Interviewer: The site on this target centers on an exposed methionine, long, flexible and greasy, with a phenylalanine nearby. The target is the urease accessory protein UreE from Clostridium, a family known for delivering nickel to urease. The binder is a 72-residue minibinder.

Target sequence: MALYKVFVVTADTMAEMGKIAHSLGNRHLPAQFQDGKMLLQYDERIEEILKSAHIEYKLDEVSLEVAFRDIDSDHIH

Starting binder sequence: MKDKKVSPADMKRIHEAVDEVFERRGITDEFLELKVRGYAYVLAYGDGDVNFDSENAAEVKEVAREVVEALQ

Backbone model:
Amino acid sequence: MALYKVFVVTADTMAEMGKIAHSLGNRHLPAQFQDGKMLLQYDERIEEILKSAHIEYKLDEVSLEVAFRDIDSDHIH
Amino acid sequence: MKDKKVSPADMKRIHEAVDEVFERRGITDEFLELKVRGYAYVLAYGDGDVNFDSENAAEVKEVAREVVEALQ
């Protein structure tokens, strides 16, 4: 069973989580939701986005129900 | 409405409503879905006065409102 390196986004409230999800959608960043957690694919450029937006996250390794799709590099540059 | 703590049950409820609305509308855009999901969290569980800036804000708002109606 393969483990995937991911960012686990943390938020206190549903509204805060919603603001984060909307922001990620605007940036065309894939996200998965598993066990009440929002998961993002590990990428140093994504980490920079999370830091600059002051989004709380932790790094983890998890088994995924569905593998992440390849990130569209045209939207991350 | 009061800011509610994140819970797996509430996330599941919203995701099921989003799936229902998107299937009904024939929408398959995963990033539109993520934006709608986010706005629906705010509308359903937040104070409802947050203004989201996005290229398709009107569509996101319209679909998210329908999602919240499906929850009720």

What meets that methionine, M14, at the start?

Designer: The binder's V6, D10, M11, Y41 and Y45 all pack against it, and K4 pairs with it backbone to backbone. M11, L34 and R37 reach the target's F33, with L34 also covering A21, L24, G25 and A31. At the edges, the binder's E30 forms a salt bridge with R69, F31 lies on H28, L29 and P30, and K35 hydrogen-bonds to N26. Structures and verdicts alike are computed; nothing here has been measured in a lab.

Interviewer: The first round pairs G38S+F52Y. What do those residues do?

Designer: The binder's G38 sits loosely near the target's G18, K19, A21 and H22, while F52 packs on K19 and H22. The pair is computed to be unfavorable, so the template stays. S38 now packs on A21 and H22, but Y52 keeps only H22, and F31 loses L29 and P30. Reduced hydrophobic contact is a plausible reason, though the two substitutions can't be separated.

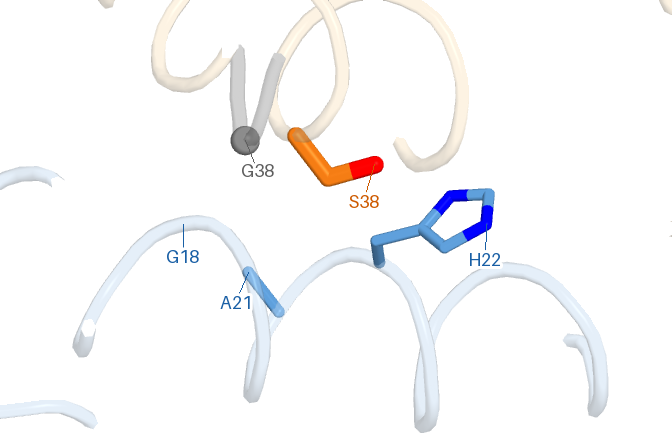
G38S on the binder, old side chain gray and new one orange, beside the target's G18, A21 and H22 in blue. Only one of the repeated predictions is pictured each time, with dashes for its possible hydrogen bonds; a bond that most other predictions lack is treated as absent in the text.

Interviewer: Next, K35N+V60L. One is polar, the other hydrophobic.

Designer: The binder's K35 packs on the target's H22, G25 and N26 and hydrogen-bonds to N26; V60 only grazes H22. By the model, this version is less likely to bind than the template, which is kept. N35 holds G25 and its side chain hydrogen-bonds to N26's backbone, but it loses H22. L60 has no steady contact. Asparagine's shorter reach probably matters.

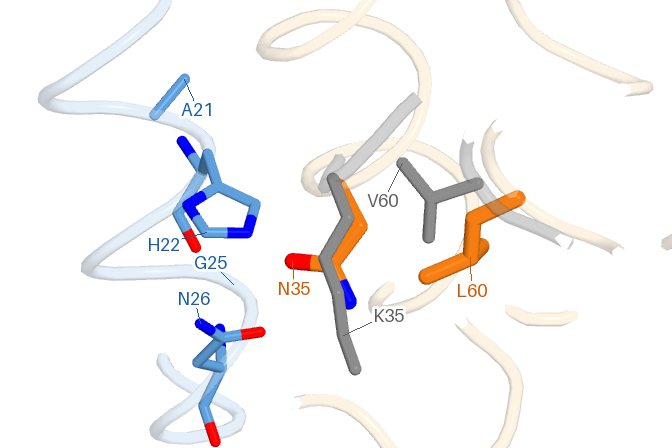
K35N and V60L on the binder, near the target's A21, H22, G25 and N26.

Interviewer: Then D3E+G38D+S54N, all polar or charged replacements.

Designer: In the template, D3 lies loosely by the target's T13, G38 by the G18 to H22 stretch, and S54 by H22 and N26. The round is predicted to be strongly deleterious, and nothing carries forward. The model can't place this variant confidently, so there are no new contacts to interpret. A charged side chain where glycine had none may be hard to accommodate, but that is only a guess.

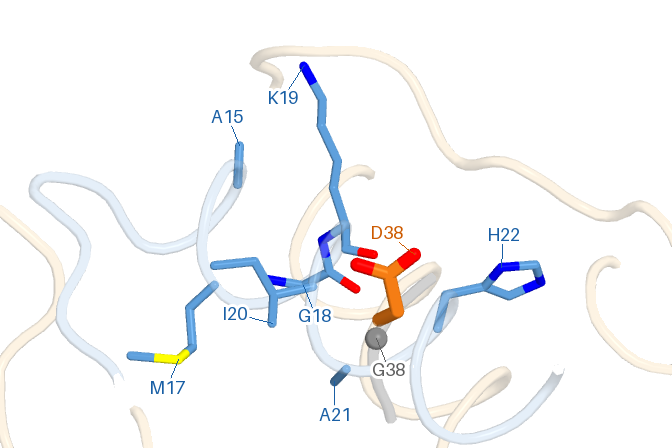
G38D laid onto the earlier design's pose, near the target's A15, M17, G18, K19, I20, A21 and H22.

Interviewer: The next round has four: I14L+E30Q+K35E+Y41F.

Designer: I14 barely meets the target's M14. E30 has its salt bridge with R69, K35 its contacts with H22, G25 and N26, and Y41 packs on M14, M17 and G18. Together the changes are computed to be unfavorable, and the template is unchanged. Q30 still packs on R69 without the salt bridge, E35 loses H22 and the hydrogen bond, and L14 has no steady contact. F41 even adds F33. Losing the charge pairing at R69 is a likely contributor, but not a proven one.

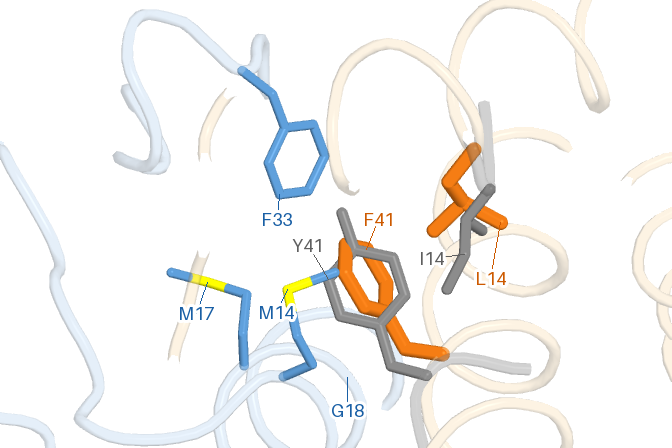
Y41F and I14L on the binder, facing the target's M14, M17, G18 and F33.

Interviewer: Now F31W+V42A: one side chain grows and the other shrinks.

Designer: F31 packs on the target's H28, L29 and P30; V42 packs on A15 and G18. This pair is predicted to be beneficial, and both substitutions enter the template. W31 keeps all three contacts and adds a hydrogen bond to H28, while A42 keeps only A15. F52 also gains G18. The contacts don't show which change deserves the credit.

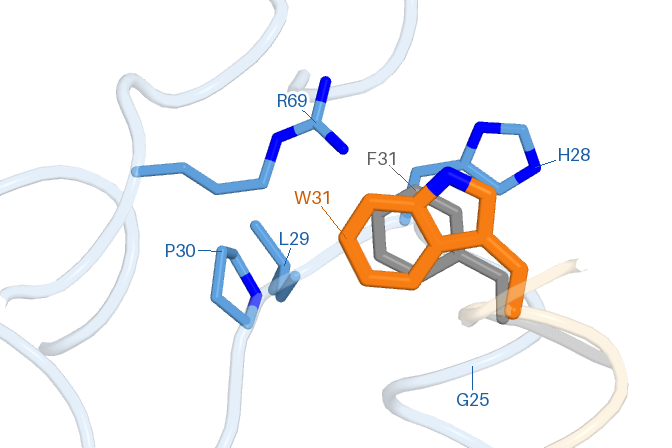
F31W on the binder, over the target's G25, H28, L29, P30 and R69.

Interviewer: D3N+W31F puts phenylalanine back at 31. Does that undo the gain?

Designer: D3 packs on the target's T13, and W31 has the contacts just described. The result is predicted to be neutral, so the template stands. N3 keeps T13. F31 loses the hydrogen bond to H28 but packs on G25, H28, L29 and P30. Either aromatic ring seems to suit this patch.

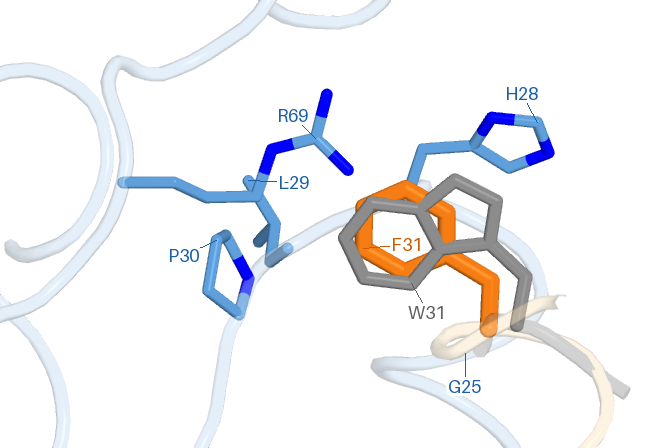
W31F on the binder, over the target's G25, H28, L29, P30 and R69.

Interviewer: The same W31F appears again, now with D53P.

Designer: W31 is as before, and D53 makes a backbone hydrogen bond to the target's N26. Again the model sees no real change, and neither substitution is adopted. F31 retains H28, L29 and P30, and P53 retains the backbone hydrogen bond. Since that bond doesn't involve the side chain, aspartate may be dispensable here.

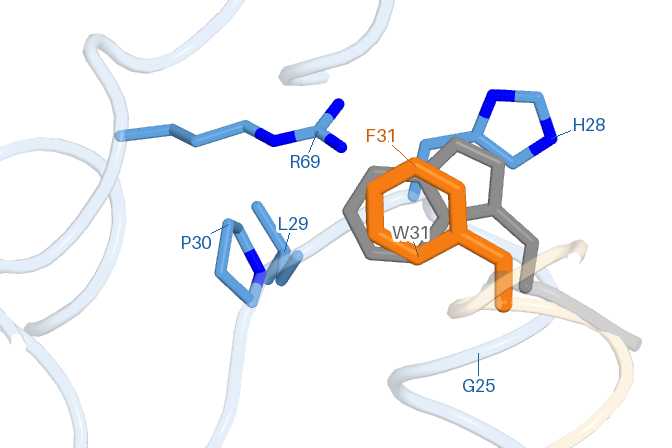
W31F on the binder, with the target's G25, H28, L29, P30 and R69.

Interviewer: D10W+K35Q+Y45W brings two tryptophans toward the methionine.

Designer: D10 and Y45 both pack on the target's M14, and K35 holds H22, G25 and N26. The model rates this version far less likely to bind, and the template is retained. No confident placement emerges, so the new contacts are unknown. Two bulky rings might crowd M14, but K35Q changes at the same time.

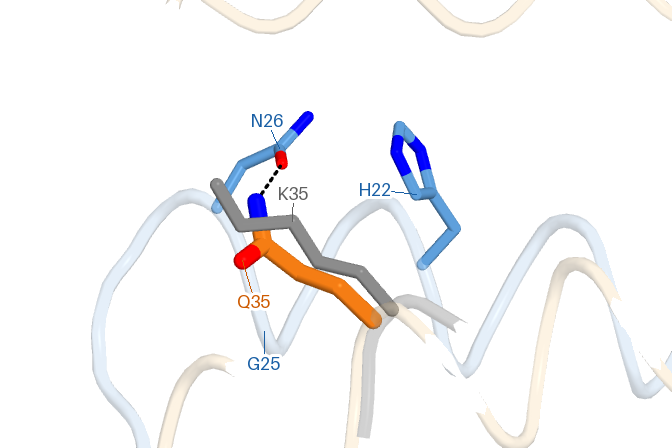
K35Q on the binder, near the target's H22, G25 and N26.

Interviewer: What about P8K+M11L+Y41F?

Designer: P8 packs on the target's D35 and G36, M11 on M14, F33 and G36, and Y41 on M14, M17 and G18. The set is computed to be highly unfavorable; the template doesn't move. Once more the complex can't be placed with confidence. Nothing in the contacts identifies a culprit, and a lysine near D35 is not an obvious charge clash.

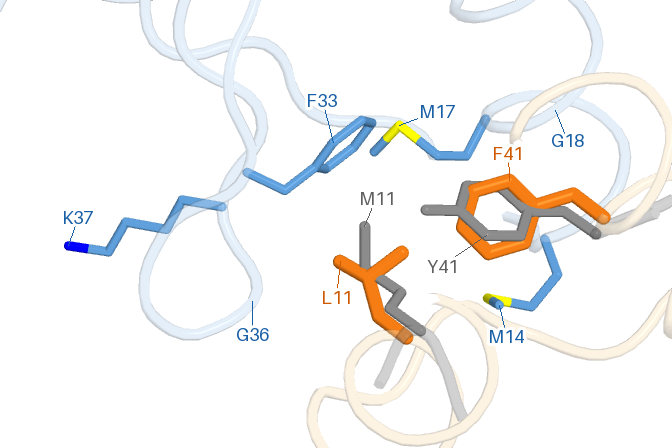
Y41F and M11L on the binder, around the target's M14, M17, G18, F33, G36 and K37.

Interviewer: V6L+L34V looks mild, simply exchanging one aliphatic for another.

Designer: V6 packs on the target's A11, T13, M14 and G36, with a backbone pairing to D12. L34 fills the space between A21, L24, G25, A31 and F33. Mild or not, the pair is predicted to be severely deleterious, and the template holds. L6 keeps everything and adds M17, whereas V34 retains only A21 and G25. Valine is smaller, so lost packing at 34 is the likelier reason.

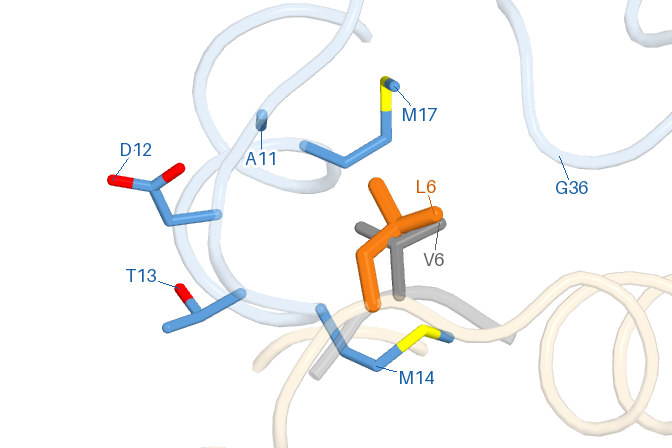
V6L on the binder, against the target's A11, D12, T13, M14, M17 and G36.

Interviewer: Then D3E+S7D+K35D, three acidic side chains.

Designer: D3 packs on the target's T13, S7 only brushes M14, and K35 makes its usual contacts. By the model, binding becomes much less likely, and the template remains. E3 loses steady contact and D7 is no closer. D35 hydrogen-bonds to H22 and, through its side chain, to N26's backbone, but packs only on G25. Aspartate is shorter than lysine and oppositely charged, which may explain part of the drop.

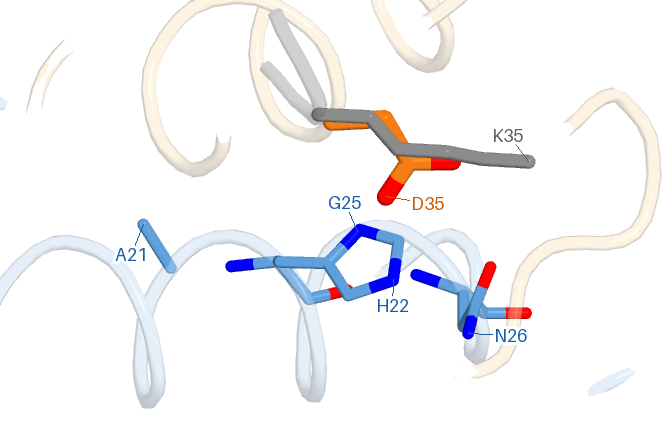
K35D on the binder, beside the target's A21, H22, G25 and N26.

Interviewer: D3N+K5P+P8A+L43E is spread across the binder. Does any of it touch the target firmly?

Designer: D3 packs on the target's T13 and P8 on D35 and G36. K5 lies loosely by D12, T13 and M14, and L43 has no steady contact. The combination is computed to be favorable, and all four substitutions join the template. Yet N3 and A8 sit more loosely than their predecessors, P5 is much like K5, and E43 touches nothing. V6 trades G36 for M17. These contacts don't explain the gain.

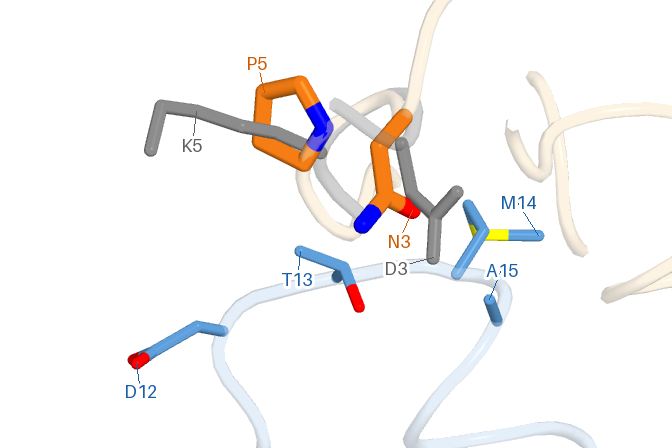
K5P and D3N on the binder, near the target's D12, T13, M14 and A15.

Interviewer: D10P+H15E+D53P includes two prolines.

Designer: D10 packs on the target's M14, H15 has no steady contact, and D53 makes its backbone hydrogen bond to N26. This version is more likely to bind, by the model, so the template takes all three. P10 stays on M14, E15 remains clear of the target, and P53 keeps the backbone bond. An uncharged proline may suit greasy M14 better than aspartate, though the contacts barely change.

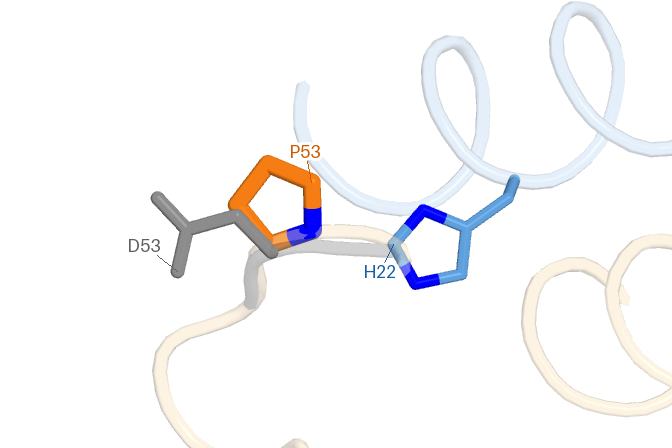
D53P on the binder, near the target's H22.

Interviewer: M11F+A42G swaps a flexible side chain for a ring and removes a methyl group.

Designer: M11 packs on the target's M14, F33 and G36, and A42 on A15. The forecast is heavily unfavorable, and the template is untouched. No reliable pose is available to show new contacts. Phenylalanine is more rigid than methionine and may fit this pocket poorly, but A42G could be to blame instead.

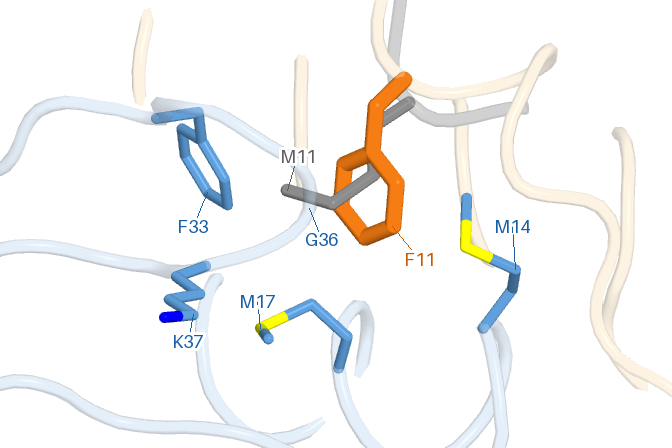
M11F on the binder, near the target's M14, M17, F33, G36 and K37.

Interviewer: N3Q+A42F+S54A goes the other way at 42.

Designer: N3 packs on the target's T13, A42 on A15, and S54 hydrogen-bonds to N26. The model predicts a strongly deleterious effect, so the template keeps its residues. The predicted arrangement is too uncertain to read. Phenylalanine is far larger than alanine, so crowding at A15 is a reasonable suspicion.

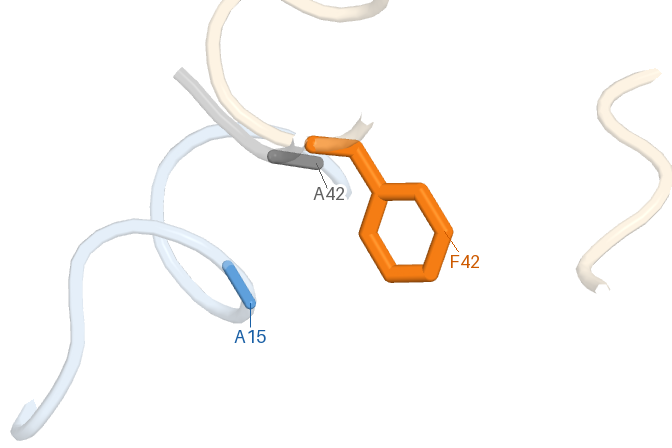
A42F on the binder, at the target's A15.

Interviewer: How does P10Y+K35R+Y41L+S54G compare?

Designer: P10 packs on the target's M14, K35 on H22, G25 and N26, and Y41 on M14, M17 and G18; S54 hydrogen-bonds to N26. The round is computed to be far less favorable than the template, which stays. R35 reproduces lysine's contacts. Y10 only grazes M14, L41 drops M14 while gaining F33, and G54 loses the hydrogen bond. Weaker cover over M14 is the plainest inference.

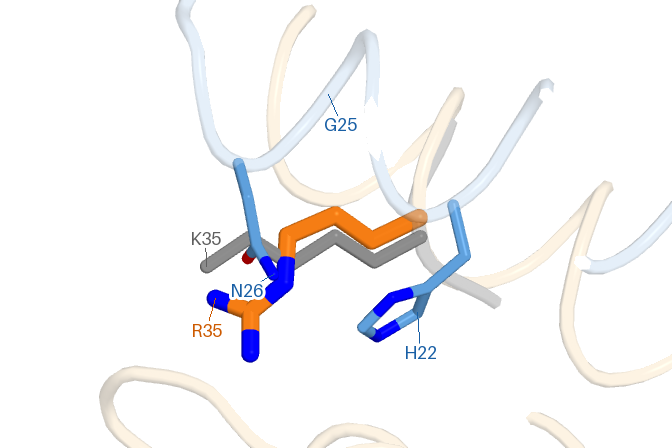
K35R on the binder, with the target's H22, G25 and N26.

Interviewer: M11L+Y41F now comes without a third change.

Designer: M11 covers the target's M14, F33 and G36; Y41 covers M14, M17 and G18. Even this small pair is predicted to be sharply deleterious, and the template persists. L11 keeps its contacts and F41 adds F33, but V6 loses its backbone pairing with D12. That loss may contribute; the side-chain contacts alone don't explain so large a drop.

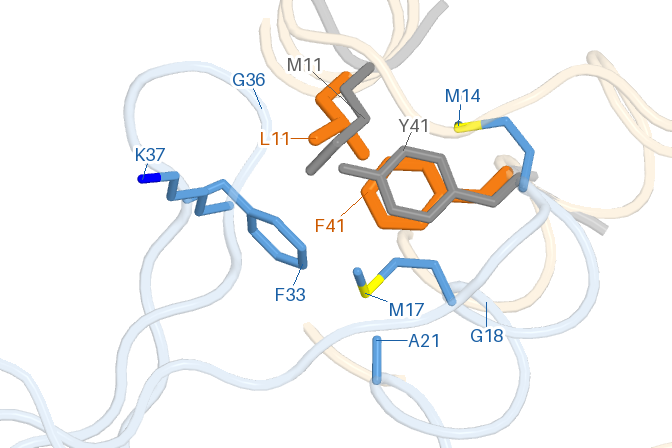
Y41F and M11L on the binder, around the target's M14, M17, G18, A21, F33, G36 and K37.

Interviewer: And K35G+Y41Q+P53D?

Designer: K35 grips the target's H22, G25 and N26, Y41 covers M14, M17 and G18, and P53 has its backbone bond to N26. The model makes binding much less likely, leaving the template as it is. It offers no trustworthy pose. Glycine lacks a side chain and glutamine lacks a ring, so lost packing is plausible at both positions.

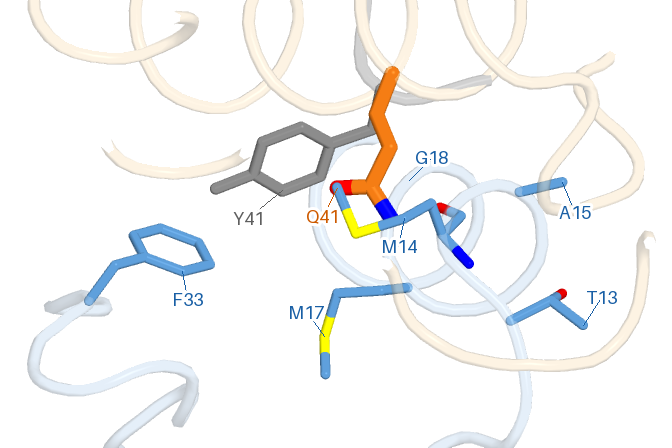
Y41Q laid onto the earlier design's pose, near the target's T13, M14, A15, M17, G18 and F33.

Interviewer: K4R+E30Q+L34F+Y45E touches several anchors at once.

Designer: K4 pairs with the backbone of the target's M14, E30 with R69, L34 packs on A21, L24, G25, A31 and F33, and Y45 on M14. The outcome is predicted to be deleterious by a wide margin, and none of the four is adopted. R4 loses its backbone pairing, V6 loses the one with D12, and Q30 loses the salt bridge. F34 gives up A21. E45 gains side-chain hydrogen bonds to the backbone of M14 and A15, which evidently don't compensate.

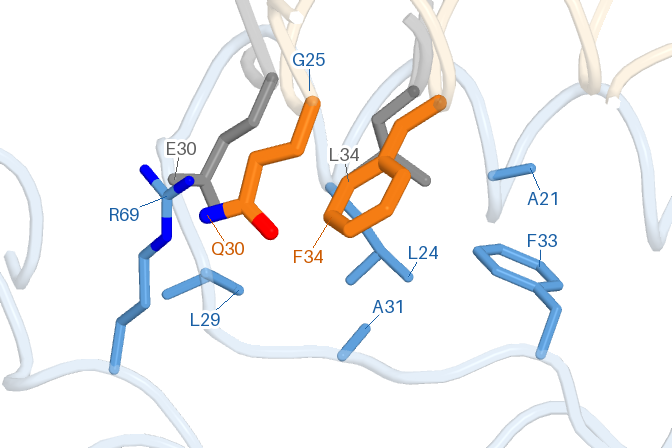
L34F and E30Q on the binder, near the target's A21, L24, G25, L29, A31, F33 and R69.

Interviewer: Which sequence is the overall best?

Designer: The template formed by D10P+H15E+D53P, on top of the two earlier favorable rounds. It is predicted to be far better than the start.

Final binder sequence: MKNKPVSAAPMKRIEEAVDEVFERRGITDEWLELKVRGYAYAEAYGDGDVNFPSENAAEVKEVAREVVEALQ

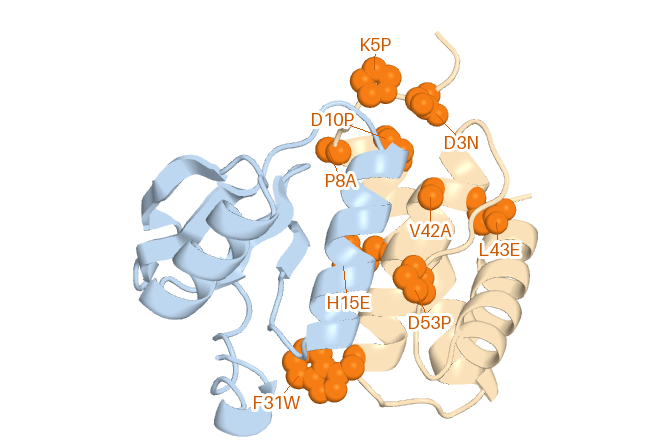
The whole final complex, target pale blue and binder pale orange, with the changed side chains as orange spheres.

Interviewer: So what does this target want from a binder?

Designer: The predictions favor hydrophobic cover over the target's M14 and F33. That means methionine at 11, tyrosine at 41 and leucine at 34: every replacement tried there falls in an unfavorable round. M11L+Y41F shows that even close relatives can be costly together, though not which one matters more.

Around that core, the model favors an aromatic at 31 for H28, L29 and P30, with tryptophan and phenylalanine about equal. It also favors glutamate at 30, facing R69, and a long lysine at 35 for H22, G25 and N26. Both E30Q rounds and every K35 replacement are unfavorable, but always in company. Even arginine, which keeps lysine's contacts, remains unresolved.

Small residues look preferable at 42, beside A15, but not glycine on present evidence. Proline at 10 and proline at 53 both sit in a favorable round. Backbone pairing from 4 and 6 to M14 and D12 seems worth preserving.

What the predictions advise against is bulk at 10 or 42, side chains added at G38, and a shortened or acidic residue at 35. Most of these come from combined substitutions, so they are leads to test singly, not settled rules.